The only tryptophan of the target, a bacterial cyclophilin-like domain-containing protein, sat on a short helical turn at the binding site, among tyrosines, prolines and small hydrophobic residues. A nanobody (VHH) directed at this surface was varied step by step, and each variant was compared with the best design so far, called the reference. All structures and binding effects described here were predicted by computation, and none was measured.

Target sequence: MPLMPQTTFAQQQTPSNGQERGMNISMLAGDKVVMFHLEDSATTRDFVAMLPLELTLEDYAATEKIGTLPRKLDVSGAAAGSTPVEGDIAYYAPWGNLAIYHKGFEYSPGLVRLGRIESGIETIRKPGAVAVRFEVAKD

Starting nanobody: EVQLVESGGGLVQPGRSLTLSCAASGFSFSDTLMGWYRQAPGKQRELVAAIFEIFIYYADSVKGRFTISRDNAKNSIYLQMNSLRPEDTALYYCAADLEGEPEKYWGQGTQVTVSS

Predicted starting complex, target first:
């Protein structure tokens, strides 16, 4: 059997096993609720600091909903970009917008991953602009 | 109107250097993510390098050899290409990712040919 080289980044990272600090937030869209879990980072802490936040989310590129934030977020320590997948919530620094993906998209320089949808993705998939309110989630 | 004009391509020997330039006009340059893409014959266009504020990206194939830079006063980006290899032969495009636009804006491209 051939010896496979180990993926160094996979061996150097602790998988998300429940020990990372994170934050839960909710998005209210009329009578629907979308739940997210955010990673712990300078960017996510800055985003959470502006909650509660009302936005109108609009469809973009058939892959995501976007909404412009009232100010730019702190991107200290962020990677150069990311390749979004279905269920990601991210911040696109060049435009200053939140992006919530219901399909994957190509590698995007300046896209800072914030976290994942935990429940309610169908509200994101539904076509059409939607007024929403983001809040820190209750335990 | 948005315009992107690349220059600096040419025929060079392996191991040599070139600097590509892209002059931009028609949009808010300092607020826009800019990038260099390349397309070799028979291959898909690929992202080579991108720059926006503190975000700088390089494709793995060019890290350590290429450097992207930006001069907001001249509305220009540059690609310093060192240690060029035959595999770097391609048509190089400047690209701009304007807010709210679903398609990137592209220049006409500048040819880089690395050959003995």
């Amino acid at each position: 059997m051939p010896l496979m080289p180990q993926t160094t980044f996979a061996q150097q990272q602790t998988p998300s096993n429940g020990q990372e600090r994170g934050m839960n937030i909710s998005m209210l869209a009329g009578d629907k609720v979308v739940m997210f879990h955010l990673e712990d980072s300078a960017t996510t802490r800055d985003f959470v600091a502006m909650l509660p936040l009302e936005l109108t989310l609009e469809d973009y590129a058939a892959t995501e909903k976007i909404g412009t934030l009232p100010r730019k977020l702190d991107v200290s320590g962020a990677a150069a970009g990311s390749t979004p997948v279905e269920g990601d919530i991210a911040y696109y620094a060049p435009w200053g917008n939140l992006a919530i993906y219901h399909k994957g998209f190509e590698y995007s320089p300046g896209l800072v991953r914030l976290g994942r949808i935990e429940s309610g993705i169908e509200t994101i998939r539904k076509p059409g602009a939607v007024a929403v309110r983001f809040e820190v989630a209750k335990d | 109107e948005v315009q992107l004009v690349e220059s600096g391509g040419g025929l060079v020997q392996p191991g040599r250097s070139l600097t590509l330039s892209c002059a931009a006009s028609g949009f808010s340059f300092s607020d826009t993510l800019m990038g260099w893409y390349r397309q070799a014959p028979g291959k898909q266009r690929e992202l080579v390098a991108a720059i926006f504020e503190i975000f700088i990206y390089y494709a793995d194939s060019v890290k350590g050899r290429f450097t992207i830079s930006r001069d907001n006063a001249k509305n220009s980006i540059y690609l310093q290409m060192n240690s060029l290899r035959p595999e770097d032969t391609a048509l190089y495009y400047c690209a701009a990712d304007l807010e709210g636009e679903p398609e990137k804006y592209w220049g006409q491209g500048t040819q880089v040919t690395v050959s003995s």

Residues are numbered sequentially along each chain, not by an antibody scheme. In the starting model, the binder's CDR2 lay against target V75, A80 and their neighbors, its L33, L47 and A50 gathered around target P109, and its CDR3 reached target Y60, Y92 and the tryptophan, W95.

## Variant 1: positions 33 and 55

The substitutions were L to W at position 33 in CDR1 and F to W at position 55 in CDR2. L33 had rested on target P94 and P109, and F55 on target V75, A80, A93, G110 and V112. The pair was computed to be strongly unfavorable, and the binder could not be placed reliably. One or both indole rings may have been too bulky.

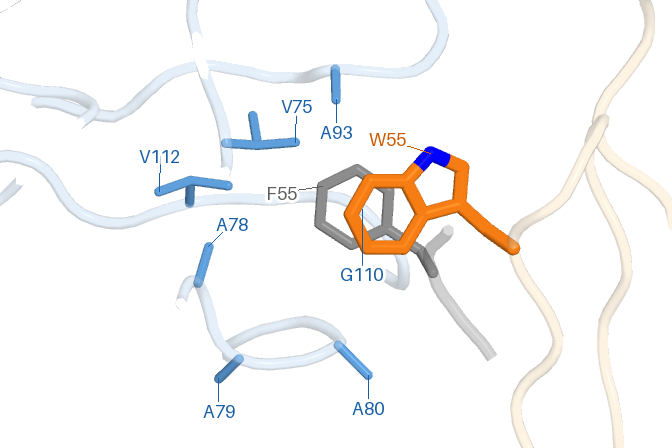
F to W at position 55 near target V75, A80 and V112, with the old side chain gray, the new one orange and target residues blue. Throughout, dashed lines are the polar contacts of just the one model drawn; the text goes by what most predictions agree on, which may be fewer bonds.

## Variant 2: positions 56 and 99

This variant combined I to M at position 56 in CDR2 with E to V at position 99 in CDR3. I56 had grazed target A80, while E99 had lain against target W95. The changes were predicted to diminish binding. No dependable model of the complex emerged, so the cause stayed unclear.

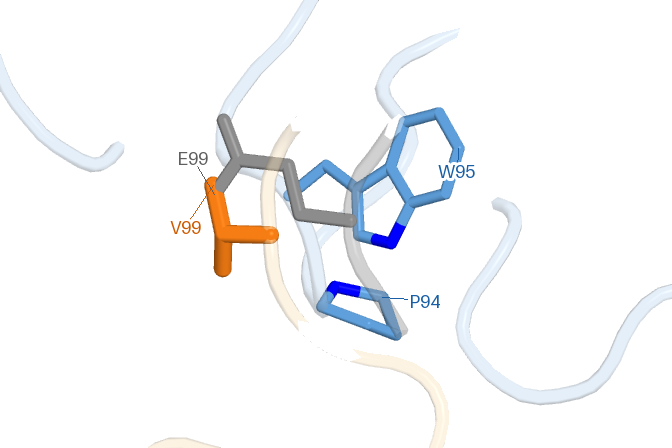
E to V at position 99, beside target P94 and W95.

## Variant 3: positions 54 and 99

I to T at position 54 in CDR2 and E to R at position 99 replaced residues touching target V75 and W95, respectively. The result was computed to be about neutral, and the starting design remained the reference. T54 had no stable contact, R99 still lay on W95, and binder E53 gained a salt bridge to target K72. The gain and loss may have offset each other.

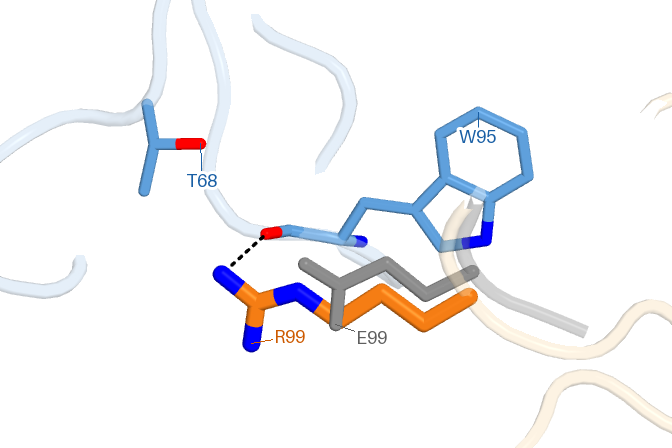
E to R at position 99, with target T68 and W95.

## Variant 4: positions 55 and 101

F to L at position 55 altered the residue covering the target's V75 and A80 patch. E to L at position 101 altered a CDR3 residue whose backbone had hydrogen-bonded to target Y60. Together they were predicted to boost binding, and this variant became the reference.

L55 kept target V75, A80 and G110 but gave up A93 and V112, while L101 only brushed target Y60 and W95. A leucine may have sat more comfortably on the patch than a ring, but the contacts did not explain the gain, and neither substitution was tested alone.

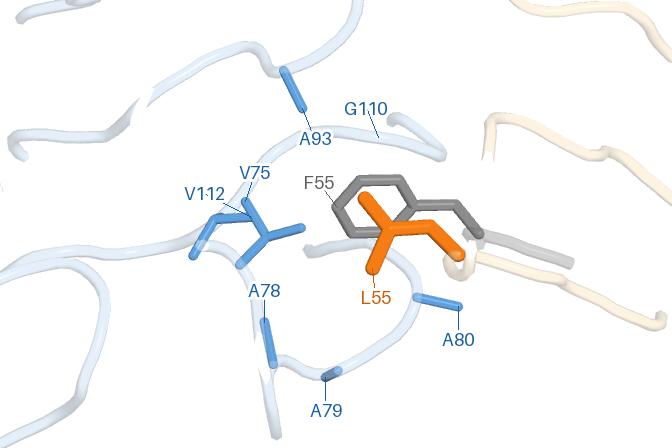
F to L at position 55, among target V75, A80, A93, G110 and V112.

## Variant 5: positions 31 and 102

D to L at position 31 in CDR1 came with P to V at position 102 in CDR3. The old residues had made only glancing contact with target P94 and Y60, respectively. The combination was computed to be unfavorable. L31 stayed marginal and V102 settled against Y60, so the contacts offered no clear reason for the decline.

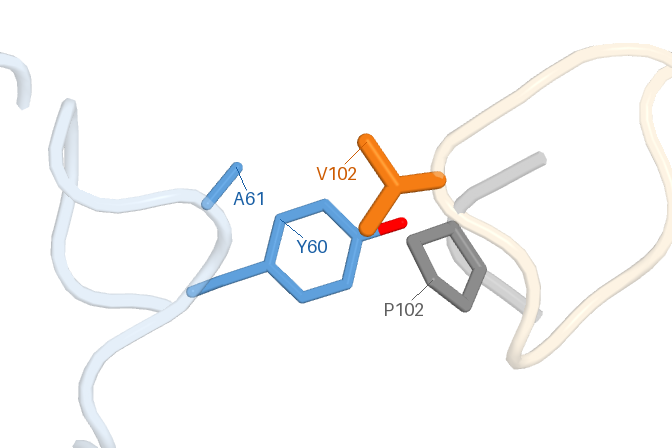
P to V at position 102, next to target Y60 and A61.

## Variant 6: positions 57 and 97

Y to G at position 57 in CDR2 was paired with D to M at position 97 in CDR3. Y57 had leaned on target Y107, and D97 had hydrogen-bonded to target Y92. These substitutions were predicted to diminish binding. The binder shifted: G57 merely grazed target A80, M97 found no lasting partner, and L55 left target G110. Losing both an aromatic contact and a hydrogen bond probably loosened the fit.

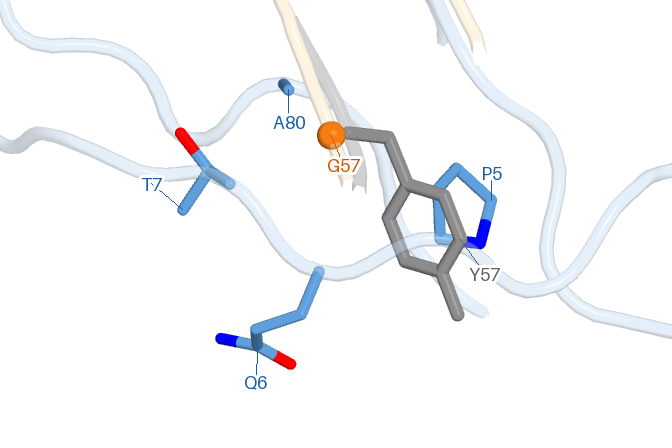
Y to G at position 57, with the old binder laid onto the new pose and target P5, Q6, T7 and A80 drawn.

## Variant 7: positions 55 and 97

L to F at position 55 restored the original residue where leucine had touched target V75, A80 and G110. D to T at position 97 replaced the hydrogen-bond partner of target Y92. The computed effect was strongly unfavorable, with no trustworthy placement of the binder. Because the starting design had accommodated F55, the loss of the aspartate plausibly contributed.

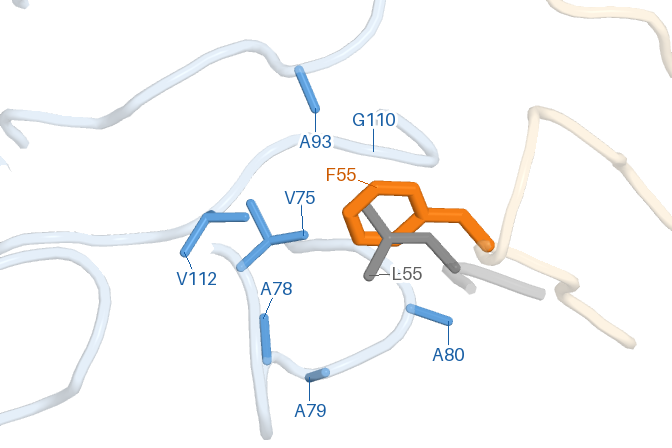
L to F at position 55, facing target V75, A80, G110 and V112.

## Variant 8: positions 31 and 99

Here D to I at position 31 accompanied E to L at position 99. D31 had skimmed target P94, and E99 had rested on target W95. The pair was predicted to diminish binding sharply. The modelled complex was too uncertain to show why these more hydrophobic side chains fared poorly.

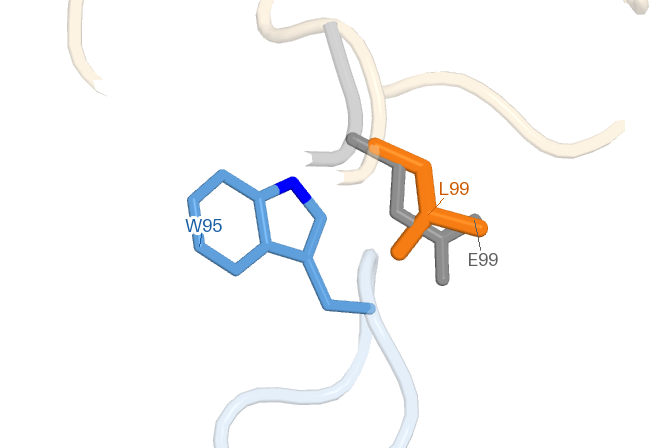
E to L at position 99, beside target W95.

## Variant 9: positions 52 and 56

Both substitutions fell in CDR2: F to M at position 52 and I to N at position 56. F52 had covered target A93 and P94, whereas I56 had scarcely reached target A80. The variant was computed to be highly unfavorable and had no well-defined binding position. Aromatic rings stack well on proline, so a flexible methionine may have been a poor partner for P94.

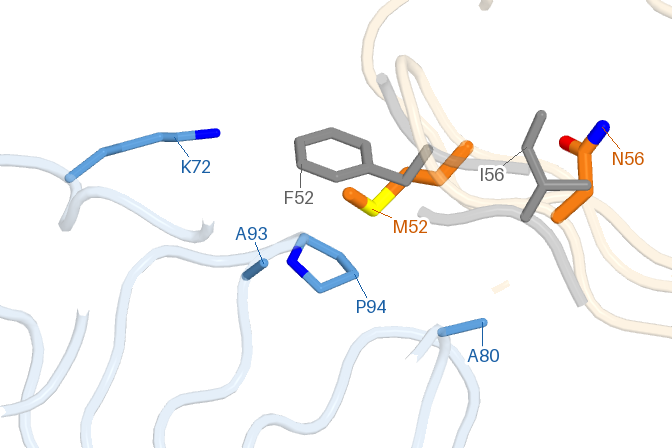
F to M at position 52 and I to N at position 56, with target K72, A80, A93 and P94.

## Variant 10: positions 50 and 102

A to V at position 50 enlarged a CDR2 residue lying against target P109, and P to L at position 102 replaced one at the edge of target Y60. The prediction was for greatly diminished binding. No reliable arrangement was found, although crowding near P109 was one possible cause.

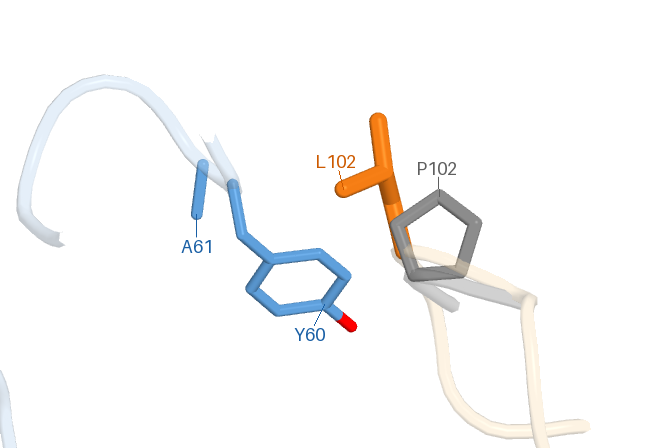
P to L at position 102, near target Y60 and A61.

## Variant 11: positions 98 and 102

Within CDR3, L to V at position 98 was combined with P to V at position 102. L98 had lightly touched target W95, as P102 had target Y60. This pair was computed to be favorable and was carried into the reference.

V98 remained peripheral, while V102 packed against Y60. The same valine contact had appeared in variant 5, which fared worse, so the accompanying substitution evidently mattered. Either L31 had masked a benefit there, or V98 helped here, perhaps by shaping the loop.

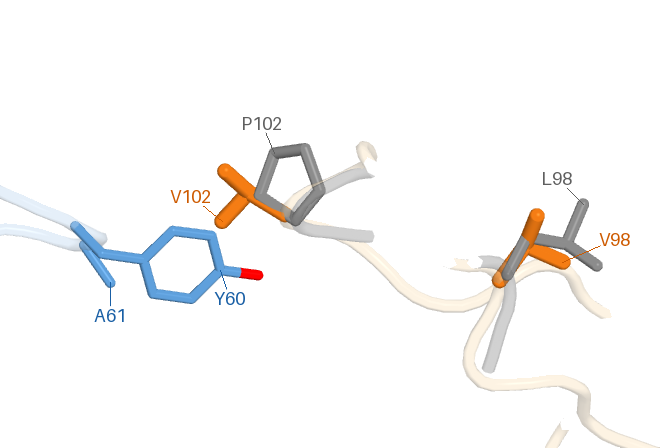
P to V at position 102 and L to V at position 98, with target Y60 and A61.

## Variant 12: positions 54 and 55

I to L at position 54 and L to V at position 55 reshaped neighboring CDR2 side chains. Both had touched target V75, and L55 had also reached target A80 and G110. The exchange was predicted to diminish binding severely, leaving the binder's placement uncertain. This suggested that the patch was sensitive to side-chain length and branching as well as hydrophobicity.

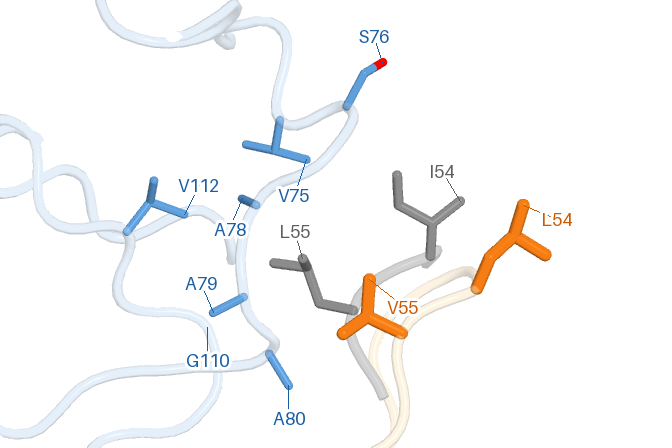
L to V at position 55 and I to L at position 54, near target V75, S76, A80 and G110.

## Variant 13: positions 100 and 101

G to F at position 100 added a ring where CDR3 had only skimmed target W95. L to E at position 101 restored the starting residue where the reference's backbone had hydrogen-bonded to target Y60. The substitutions were predicted to boost binding greatly, and the variant became the new reference.

F100 nestled against target Y92, W95, S108 and L111, and its backbone now bonded to Y60. Binder E101 hydrogen-bonded to target Y101 and lay against that ring and target F105. These gains apparently outweighed the closeness of E101 to the like-charged target E64, along with the packing lost between binder L33 and target P94 and between binder E99 and W95. The starting design had carried E101 without these contacts, so F100 may have repositioned the loop as it engaged the aromatic cluster.

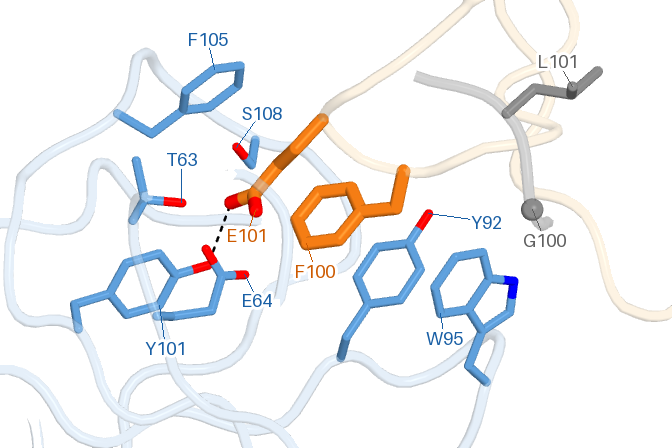
L to E at position 101 and G to F at position 100, with the old binder laid onto the new pose, among target E64, Y92, W95, Y101 and F105.

## Variant 14: positions 33 and 99

L to W at position 33 was joined by E to Q at position 99. L33 had sat on target P109, and E99 had faintly contacted target Y60 and W95. The outcome was computed to be strongly unfavorable. W33 touched target P94 and P109, and Q99 lay on W95, so the added contacts did not account for it. Both variants containing W33 fared very poorly, hinting at limited room beside the prolines.

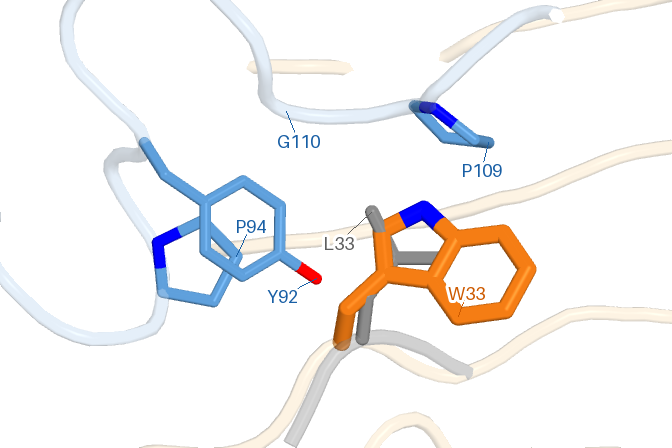
L to W at position 33, with target Y92, P94, P109 and G110.

## Variant 15: positions 97 and 100

Two tyrosines entered CDR3 through D to Y at position 97 and F to Y at position 100. D97 had by now only grazed target Y92, while F100 had contacted target Y92, W95, S108 and L111. The pair was predicted to diminish binding.

Y97 reached target P109, and binder L33 regained target P94. Y100 packed against target Y60, Y92 and W95 and added hydrogen bonds to target E64 and N97, but lost S108 and L111. The new bonds may not have repaid the cost of burying a hydroxyl, or the bulk of Y97 may have disturbed the loop.

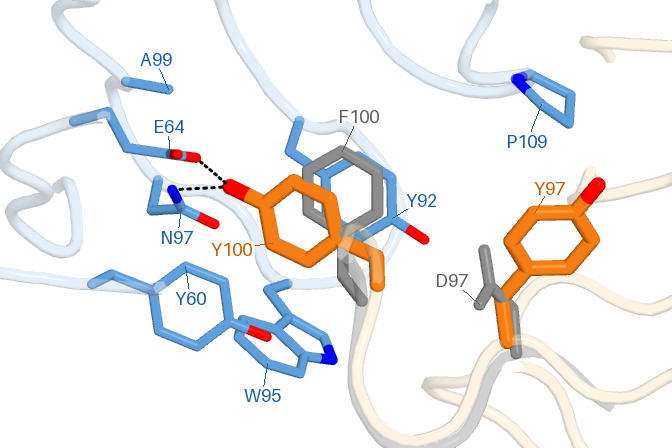
F to Y at position 100 and D to Y at position 97, among target Y60, E64, Y92, W95, N97 and P109.

## Variant 16: positions 99 and 100

E to P at position 99 replaced a residue on the fringe of target Y60 and W95, and F to G at position 100 removed the ring beside target Y92 and W95. This was computed to be highly unfavorable. P99 rested on W95, but G100 hardly reached it, and binder L55 lost target A80 and G110. Binder L33 recovered target P94, and E101 moved clear of target E64. The missing ring was the likeliest cause, though proline may also have constrained the loop.

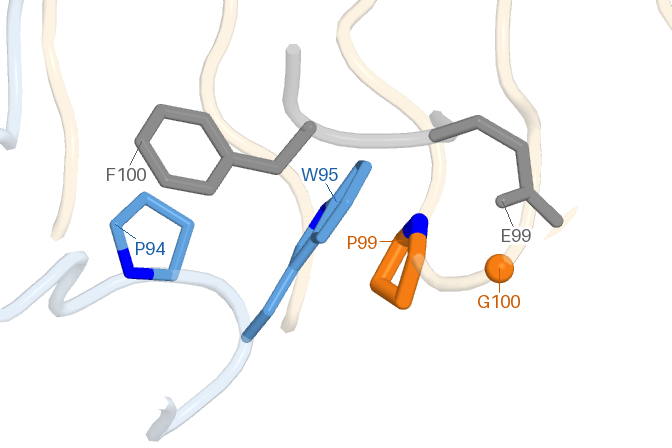
F to G at position 100 and E to P at position 99, with the old binder laid onto the new pose, beside target P94 and W95.

## Variant 17: positions 50 and 57

A to M at position 50 and Y to V at position 57 changed the CDR2 partners of target P109 and Y107, respectively. They were predicted to diminish binding steeply. M50 still touched P109, V57 met target A80 instead of Y107, and binder V102 lost target Y60. In keeping with variants 6 and 10, the lost tyrosine, the extra bulk at position 50, or both could have been responsible.

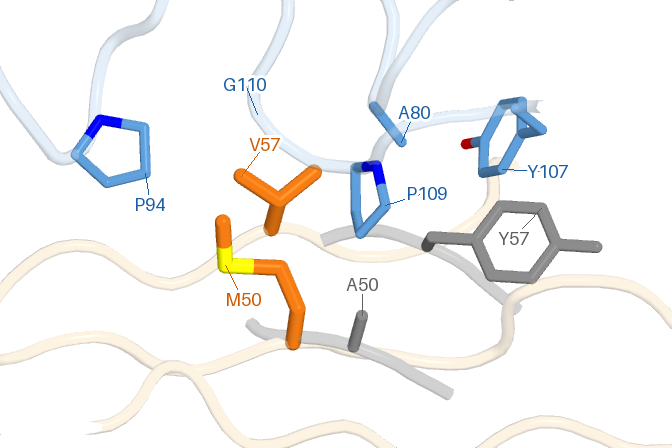
A to M at position 50 and Y to V at position 57, with target A80, Y107 and P109.

## Variant 18: positions 52 and 102

F to Y at position 52 added a hydroxyl to the ring covering target A93 and P94. V to W at position 102 enlarged the residue lying on target Y60. The combination was computed to be strongly unfavorable.

Y52 kept its packing and hydrogen-bonded to target K72 and the A93 backbone. W102 reached target I66 and W95, with a backbone bond to Y60. The binder shifted, bringing its L33 onto P94 and its D97 onto W95, but pulling I54 and L55 off target V75 and L55 off target G110. The new contacts seemingly came at the expense of the hydrophobic CDR2 patch.

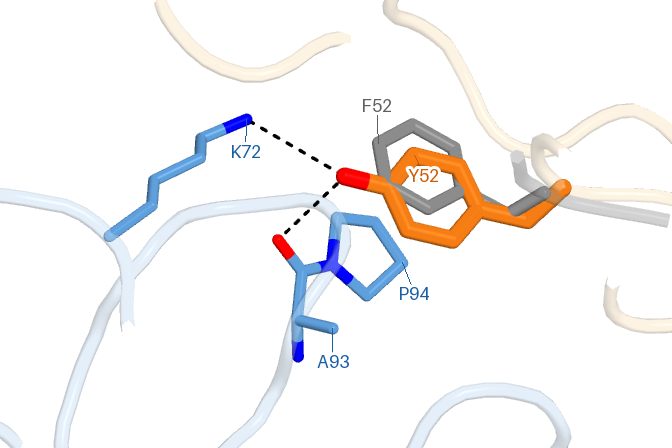
F to Y at position 52, beside target K72, A93 and P94.

## The resulting design

Variant 13 was the best overall and was predicted to bind far better than the starting nanobody, with a confidently modelled interface. It carried F to L at position 55, L to V at position 98, G to F at position 100 and P to V at position 102. Position 101 had returned to its original glutamate.

Final nanobody: EVQLVESGGGLVQPGRSLTLSCAASGFSFSDTLMGWYRQAPGKQRELVAAIFEILIYYADSVKGRFTISRDNAKNSIYLQMNSLRPEDTALYYCAADVEFEVEKYWGQGTQVTVSS

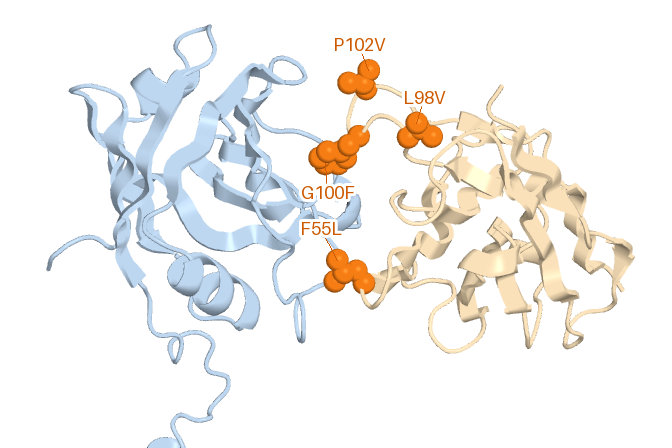
The whole final complex, with the target pale blue, the binder pale orange and side chains that differ from the start as orange spheres.

## What the target favored

Substitutions always came in pairs, so preferences at single positions remained inferences. Most clearly, the predictions favored a phenylalanine at binder position 100, set against target Y92, W95, S108 and L111. Beside it, they favored a glutamate at position 101 reaching target Y101 and F105, and a compact valine at position 102 on target Y60, accompanied by valine at position 98.

In CDR2, they favored the aliphatic I54 and L55 on the patch around target V75, with the aromatic F52 on target A93 and P94 and Y57 on target Y107. Around target P109, the preferred binder residues were a small A50 and the leucines at position 33 and framework position 47.

The predictions disfavored variants with tryptophan at binder positions 33, 55 or 102, larger residues at position 50, replacements for D97, or missing rings at positions 52, 57 or 100. Extra hydrophobicity or hydrogen bonds were not enough by themselves: the best predicted binding came from engaging the aromatic cluster around target W95 while CDR2 stayed seated.